The target is the bacterial ribonuclease VapC.

Target sequence: MVLVDTSVWIDFFNSQENEKVSQLKEAISNNEDIAICGVILTEVLQGIKNKKEYELVKEIFESLSYLEMNKIIFTDAANIYRNLRKAGITIRKPVDCMIASVAMNYKIALIHNDKDFDPIEEKLNLIQY

Starting binder sequence: QREERRRRVERIKRRLRREYRRFVKRLFKVLAERSNGENSEEVEELLRAALKIVRRHIERLEEAVEALQ

Backbone model:
């Protein structure tokens, strides 16, 4: 099972070519279990202006594994942010800590194309795909 | 008995939803394989049309099975 971040989904649906999109395509082709969570769902869908594209992406996401976010995951997200701040590192988007917390609590790898995850991977137990 | 019929209806509905999700995953795989092709927008339109047809049939089957309760 692999959690796929918003940045990779946006690039995939916009037909962008990069290493992270290639990793997602390979995971799909290998029938790997692809997961999302509520924050990723909202971020991807809210950015889609075209109604037909919105419905297609929404249906695709309903076919994926959906990882629930509970109080423990939200608390751990706050701790990720606080630990990085103590090390002099500021995460620009608090939702990135939430996504990392999901991946860490479910003990699964994250596919992402967002540098804000790099310090979480380097200093904490976030697994790279 | 009425409870047994309700359980049977629920199992059929779960199977219909599973088959629908399998169909959507196959479409997703097609999209992943063709997202960089010259006609990717045309392929996406065909996939959306196919998805709409299948979804409508699944919903009609679910309604028919539900009416058997």
């Amino acid at each position: 099972m692999v959690l796929v971040d918003t940045s990779v989904w946006i690039d995939f649906f916009n037909s962008q070519e990069n290493e992270k999109v290639s990793q997602l395509k390979e995971a799909i082709s290998n029938n790997e279990d692809i997961a999302i969570c509520g924050v990723i769902l909202t971020e991807v869908l809210q950015g889609i202006k075209n109604k037909k594209e919105y419905e297609l992406v929404k249906e695709i996401f309903e076919s994926l594994s959906y990882l629930e976010m509970n109080k423990i995951i939200f608390t751990d997200a706050a701790n990720i942010y606080r630990n990085l701040r103590k090390a002099g590192i500021t995460i620009r988007k608090p939702v990135d800590c939430m996504i990392a917390s999901v991946a860490m609590n479910y003990k699964i790898a994250l596919i992402h194309n967002d540098k804000d995850f790099d310090p979480i991977e380097e200093k904490l137990n976030l697994i790279q795909y | 008995q009425r409870e047994e019929r309700r359980r049977r209806v629920e199992r059929i509905k779960r199977r219909l939803r599973r088959e629908y999700r399998r169909f959507v995953k196959r479409l997703f795989k097609v999209l992943a394989e063709r997202s960089n092709g010259e006609n990717s927008e045309e392929v996406e339109e065909l996939l959306r049309a196919a998805l709409k047809i299948v979804r409508r049939h699944i919903e009609r089957l679910e309604e028919a099975v539900e009416a058997l309760q």

The structures and effects described here are computed with a structural model, and none has been verified by measurement.

The first variant makes the replacements F28->Y and E44->D in the binder. F28, on helix 1, rests against target W9, F12, I28, I60 and L64, while E44, on helix 2, has no lasting partner. Adding this pair to the binder is expected to make binding weaker, and the starting sequence remains the working design. The model cannot place the variant reliably. A likely reason is that tyrosine brings a hydroxyl into a hydrophobic patch, though the two replacements are not tested separately.

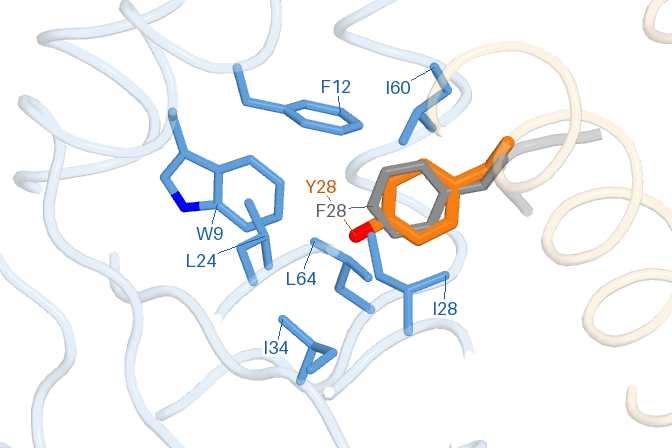
F28->Y is shown with the old side chain in gray, the new one in orange and target residues, including W9, F12, I28 and I60, in blue. The close-ups each come from a single predicted structure, whose polar contacts are dashed; the text counts only contacts that most of the models share.

R48->M and L51->Y both alter helix 2. Binder R48 lies against target K52 and L56, and L51 only grazes target L56 and E59. The variant is predicted to bind about as tightly as the working design and is not kept. M48 retains the arginine's partners and adds target E53, Y51 meets target E55, L56 and E59, and binder K29 and R34 gain hydrogen bonds. The contacts do not explain why these additions bring no benefit.

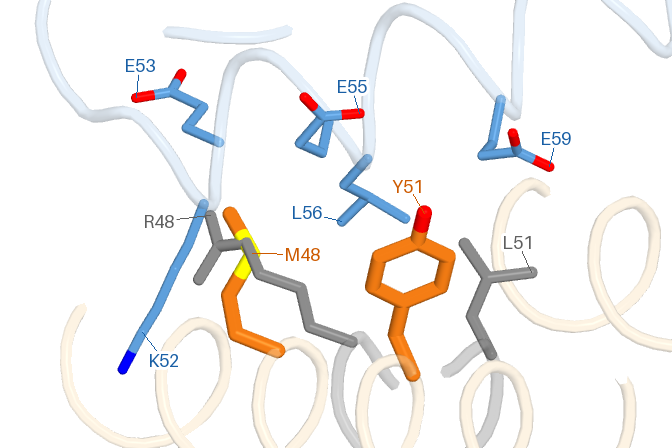
R48->M and L51->Y are shown with target K52, E53, E55, L56 and E59.

F28->L changes the residue facing the hydrophobic patch around target F12, and E41->N changes a binder loop residue with no regular contact. With these replacements, predicted affinity for the target increases, and both enter the working design. L28 touches target F12, I28 and I60 but no longer reaches W9 or L64, and N41 stays clear of the target. Leucine may fit the patch more comfortably than a rigid ring, although removing a negative charge from the loop could also contribute.

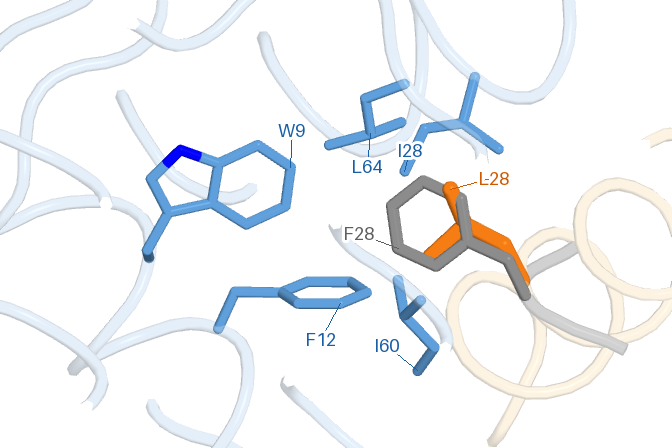
F28->L is shown with target W9, F12, I28, I60 and L64.

The next variant combines K29->V on helix 1 with L51->F. In the working design, K29 donates a hydrogen bond to target N31, and L51 leans on target E59. In simulations of the complex, the variant is predicted to bind far less favorably than the working design. No dependable arrangement of the two proteins emerges. Valine cannot supply the lysine's hydrogen bond, and phenylalanine may sit poorly beside a glutamate, so either could be responsible.

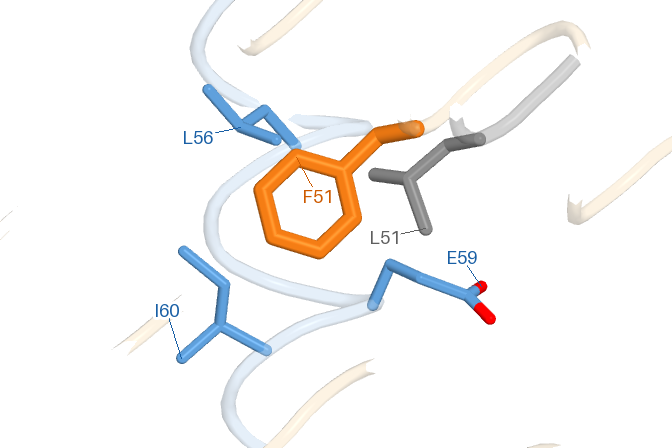
L51->F is shown with target L56, E59 and I60.

L51->F is then paired with L31->I. Binder L31, on helix 1, touches the rings of target F12 and F13, while L51 touches target E59. With both replacements in place, predicted binding falls, and the working design stands. The variant's position on the target is too uncertain for contacts to be read. Both replacements preserve hydrophobic character, which suggests a problem of shape without showing where it lies.

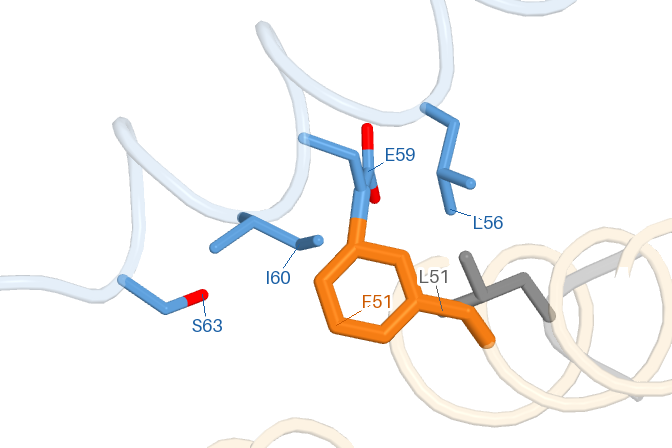
L51->F is shown with target L56, E59, I60 and S63.

K29->E and R34->S replace two basic residues of the binder. K29 hydrogen-bonds to target N31, and R34, in the loop, bonds to target S15 and the backbone of F12 and F13. The computed verdict is that binding worsens, so neither is retained. The model finds no clear binding mode. Serine is probably too short to reach the arginine's partners, and the added negative charge may be unwelcome near the target's many glutamates.

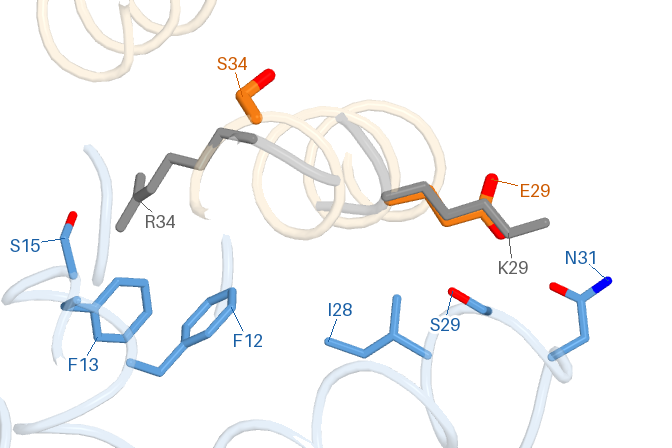
K29->E and R34->S are shown with target F12, F13, S15, I28, S29 and N31.

Y20->N and A32->F both fall on helix 1. Binder Y20 lies along target E59 and hydrogen-bonds to it, while A32 sits against target F12 and I28. Making these replacements is expected to weaken binding greatly, and they are set aside. With no trustworthy structure, the cause can only be inferred: asparagine lacks tyrosine's reach, and a phenyl ring may not fit where a methyl group already meets the target.

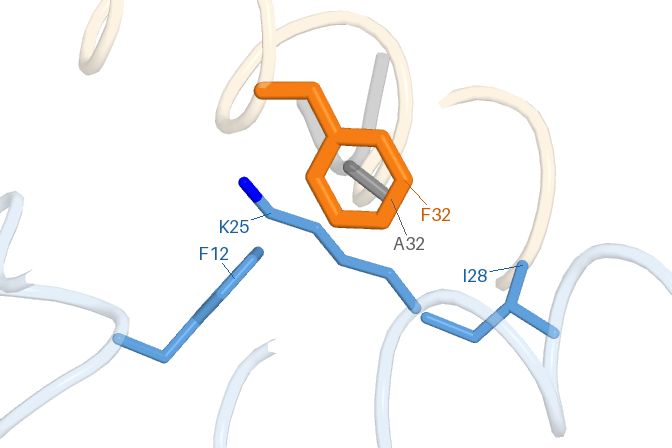
A32->F is shown with target F12, K25 and I28.

Another variant carries K25->A and N36->E. Binder K25, on helix 1, contacts target S63, and N36, in the loop, contacts target E17. The resulting complex is expected to be less tight than that of the working design, which is unchanged. Its geometry is unresolved, but a glutamate next to target E17 could be repelled, and alanine offers much less contact surface than lysine.

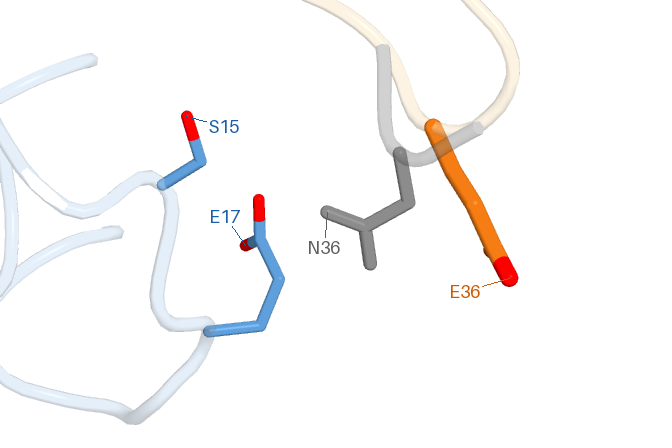
N36->E is shown near target S15 and E17, with the variant overlaid on the earlier design's pose.

R17->E and L28->G come next, both on helix 1. Binder R17 just brushes target E62, whereas L28 nestles among target F12, I28 and I60. With this pair, modelled affinity decreases sharply, and the variant is dropped. It has no well-defined place on the target. Glycine probably leaves the hydrophobic patch uncovered and loosens the helix, and the charge reversal near target E62 may add to the cost.

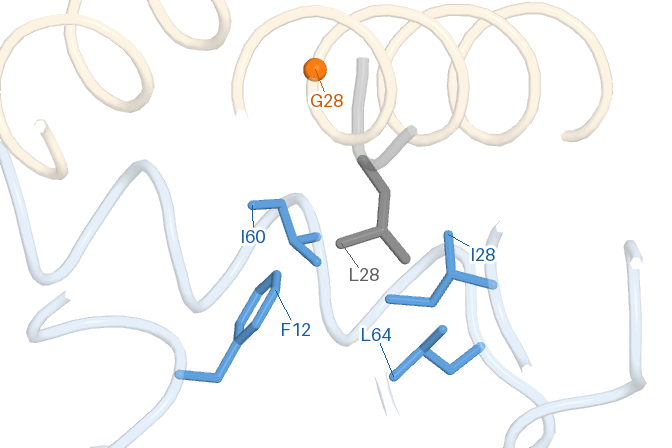
L28->G is shown with target F12, I28, I60 and L64, with the variant overlaid on the earlier design's pose.

On the same helix, I12->E replaces a residue with no persistent contact, and V24->G replaces one that touches target I60 and S63. In simulations, this variant is predicted to bind more favorably than the working design and takes its place. E12 remains away from the target, and G24 only skims target S63. Around them, binder Y20 gains target E62 and S63, binder L27 gains target I60, and binder K25 loses target S63. Removing the valine may let the helix settle so that its neighbors fit better, although an effect of E12 cannot be excluded.

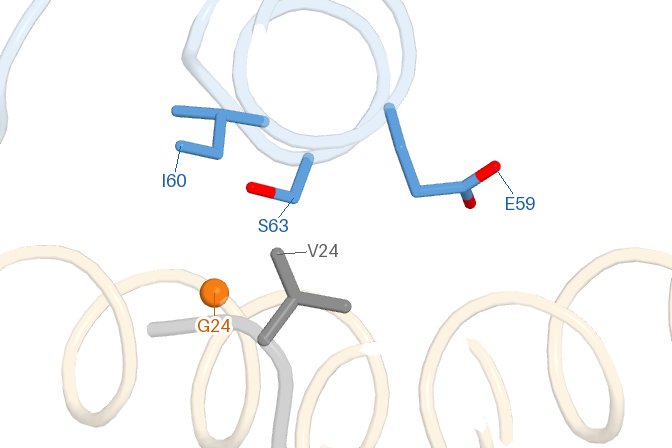
V24->G is shown with target E59, I60 and S63.

L31->I now appears with R48->A. Binder L31 touches target F12, and R48 lies against target L56 and K52, close to the lysine's positive charge. With these two in place, predicted binding rises, and both are carried forward. I31 contacts target F12 and F13, while A48 scarcely reaches target L56 and E59. Binder L27 gains target L56, and R34 bonds to the backbone of target F13. Binder A32 loses target I28, but its backbone gains a hydrogen bond to target K25. Relief of charge repulsion plausibly helps, yet the earlier M48 variant also lacks that charge and shows no gain, so side-chain size or the fit of I31 may matter too.

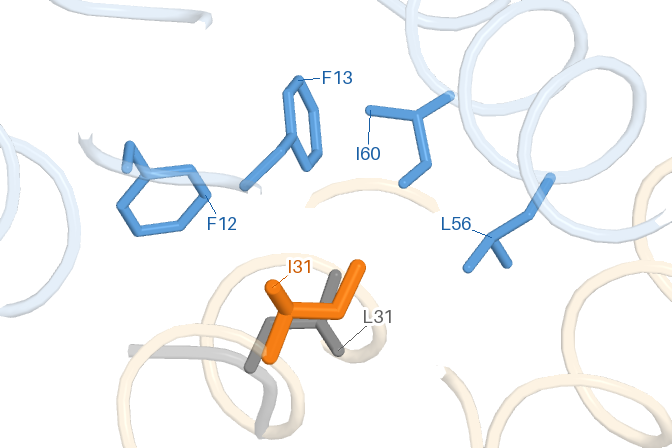
L31->I is shown with target F12, F13, L56 and I60.

S35->H and L51->N alter the loop and helix 2. Binder S35 has a glancing contact with target S15, and L51 rests on target E59. The computed verdict is that binding becomes much worse, and the working design is retained. No reliable complex is obtained. Histidine may crowd the loop, while asparagine gives up leucine's nonpolar surface and is less suited to a helix.

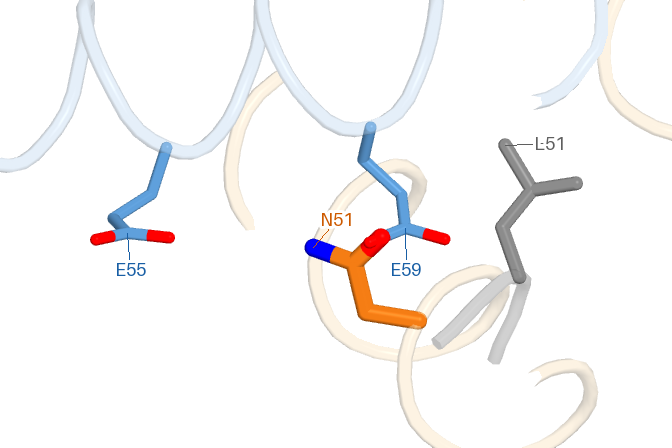
L51->N is shown with target E55 and E59, with the variant overlaid on the earlier design's pose.

Y20->L is combined with R34->A. Binder Y20 hydrogen-bonds to target E59 and touches E62 and S63, while R34 bonds to the backbone of target F13 and forms a salt bridge with target E53. Introducing the pair is expected to make binding much weaker, and neither is adopted. The model leaves the variant's placement in doubt. Neither new side chain can form a hydrogen bond, so the binder probably loses polar anchors at two separate parts of the interface.

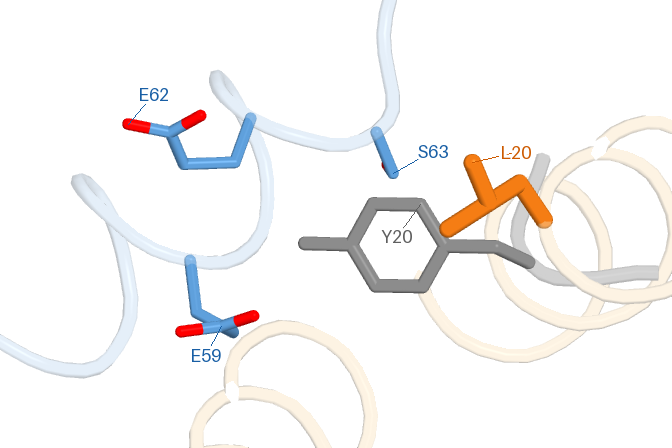
Y20->L is shown with target E59, E62 and S63, with the variant overlaid on the earlier design's pose.

K13->L and R22->A replace two helix 1 residues that make no sustained contact with the target. This variant is predicted to bind more tightly than the working design and succeeds it. The new side chains also stay off the target, and the one added contact is between binder A48 and target L56. The contacts explain little here. Thinning the positive charges on a very basic helix may stabilize it, but that is conjecture.

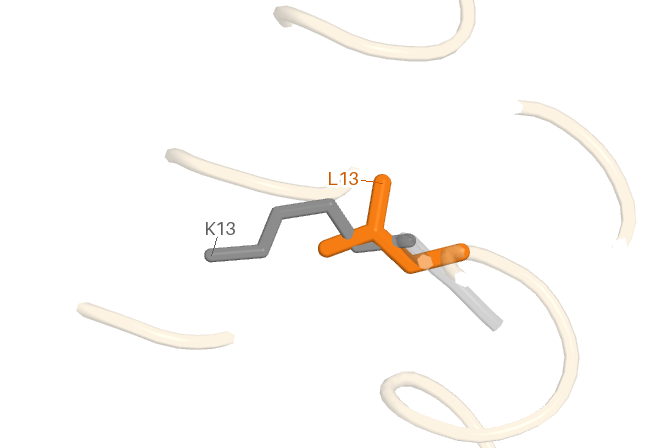
K13->L is shown with no target residue near enough to be drawn.

E44->L and L51->F modify helix 2, where E44 now grazes target L56 and L51 lies against target E59. Given these replacements, affinity is expected to decrease steeply, and the variant is discarded. L44 finds no stable partner, while F51 spreads over target E59, I60 and S63. Meanwhile, binder K25 loses its hydrogen bond to the backbone of target E32, and target E53 loses both its salt bridge to binder R34 and its hydrogen bond to the backbone of binder S40. The ring may shift the binder enough to break distant polar links.

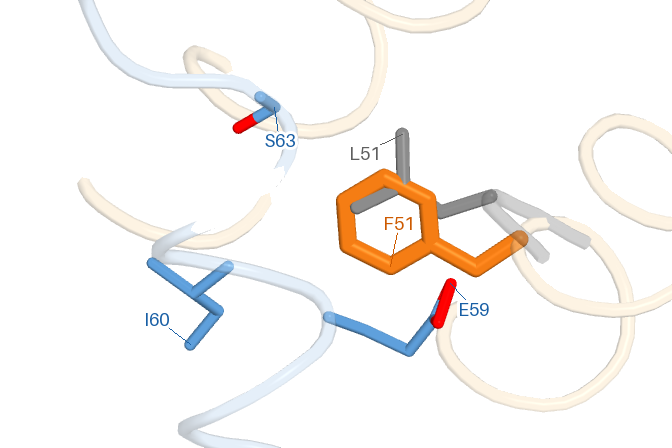
L51->F is shown with target E59, I60 and S63.

L51->F is also tried with the adjacent K52->H, both original binder residues being in contact with target E59. In the simulated complex, the variant is predicted to bind far less favorably than the working design and is not taken up. F51 again covers target E59, I60 and S63, H52 hydrogen-bonds to target E59, and binder R55 gains a salt bridge with target E62. However, the hydrogen bonds of binder K25 and S40 disappear again, and A48 leaves target L56. The recurring losses point toward F51. Since the Y51 variant is tolerated in an earlier background, ring size alone may not be the cause.

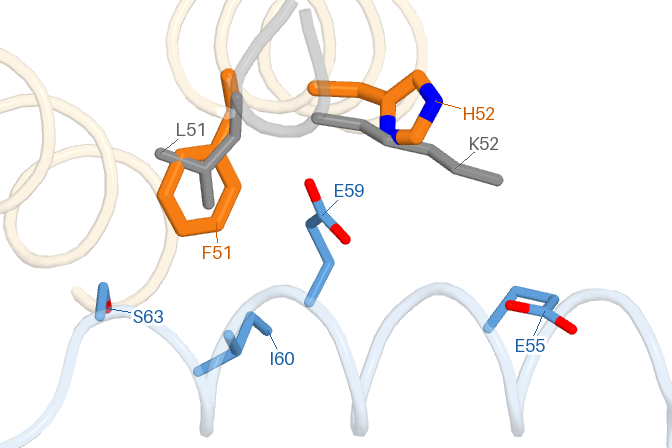
L51->F and K52->H are shown with target E55, E59, I60 and S63.

E44->L and K52->H are then made together. Binder E44 lightly touches target L56, and binder K52 lies along target E59. With this pair in place, computed binding falls, leaving the working design as it is. L44 only brushes target L56, and H52 hydrogen-bonds to target E59, but binder R34 and S40 lose their links to target E53, and A48 loses target L56. The decline is milder than when either replacement accompanies L51->F, which suggests that phenylalanine is the most harmful of the three, though not the only harmful one.

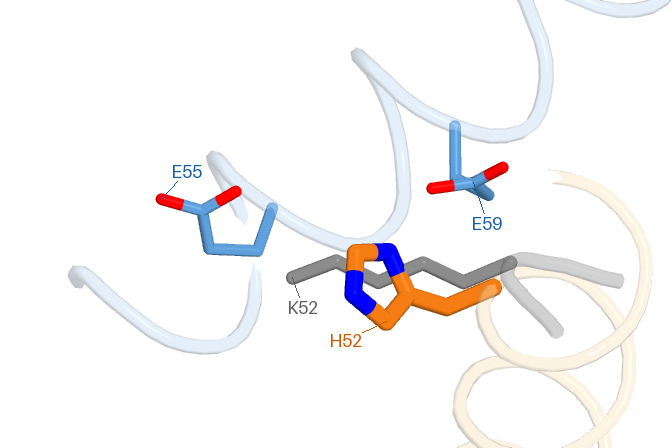
K52->H is shown with target E55 and E59.

The best design overall carries I12->E, K13->L, R22->A, V24->G, F28->L, L31->I, E41->N and R48->A. It is predicted to bind far better than the starting binder, and its interface is modelled with confidence.

Final binder sequence: QREERRRRVERELRRLRREYRAFGKRLLKVIAERSNGENSNEVEELLAAALKIVRRHIERLEEAVEALQ

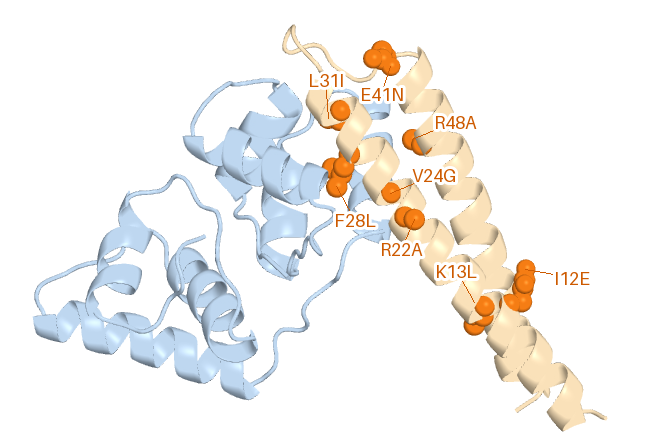
The final complex is shown with the target in pale blue, the binder in pale orange and the side chains that differ from the start as orange spheres.

The predictions favor a binder that covers target F12, F13, I28, L56 and I60 with modest aliphatic side chains, here L27, L28, I31, A32 and A48. Leucine appears to suit binder position 28 better than a ring or glycine, and small residues are favored at 24, 32 and 48, although each preference is inferred from paired replacements.

Around this center, the model favors polar anchors. Binder Y20 and R55 hold target E59, with binder L51 and K52 alongside. Binder R34 links target E53 to the backbone of target F13, and binder E45 pairs with target K52. Binder K25 and K29 bond to the target's E32 backbone and N31, while the loop backbone at G37 and S40 bonds to target S15 and E53. The changes to avoid are shortening the anchors at binder positions 20, 25, 29 and 34, placing like charges face to face, and putting phenylalanine or asparagine at 51. Extra local contact is not expected to help when it costs polar links elsewhere.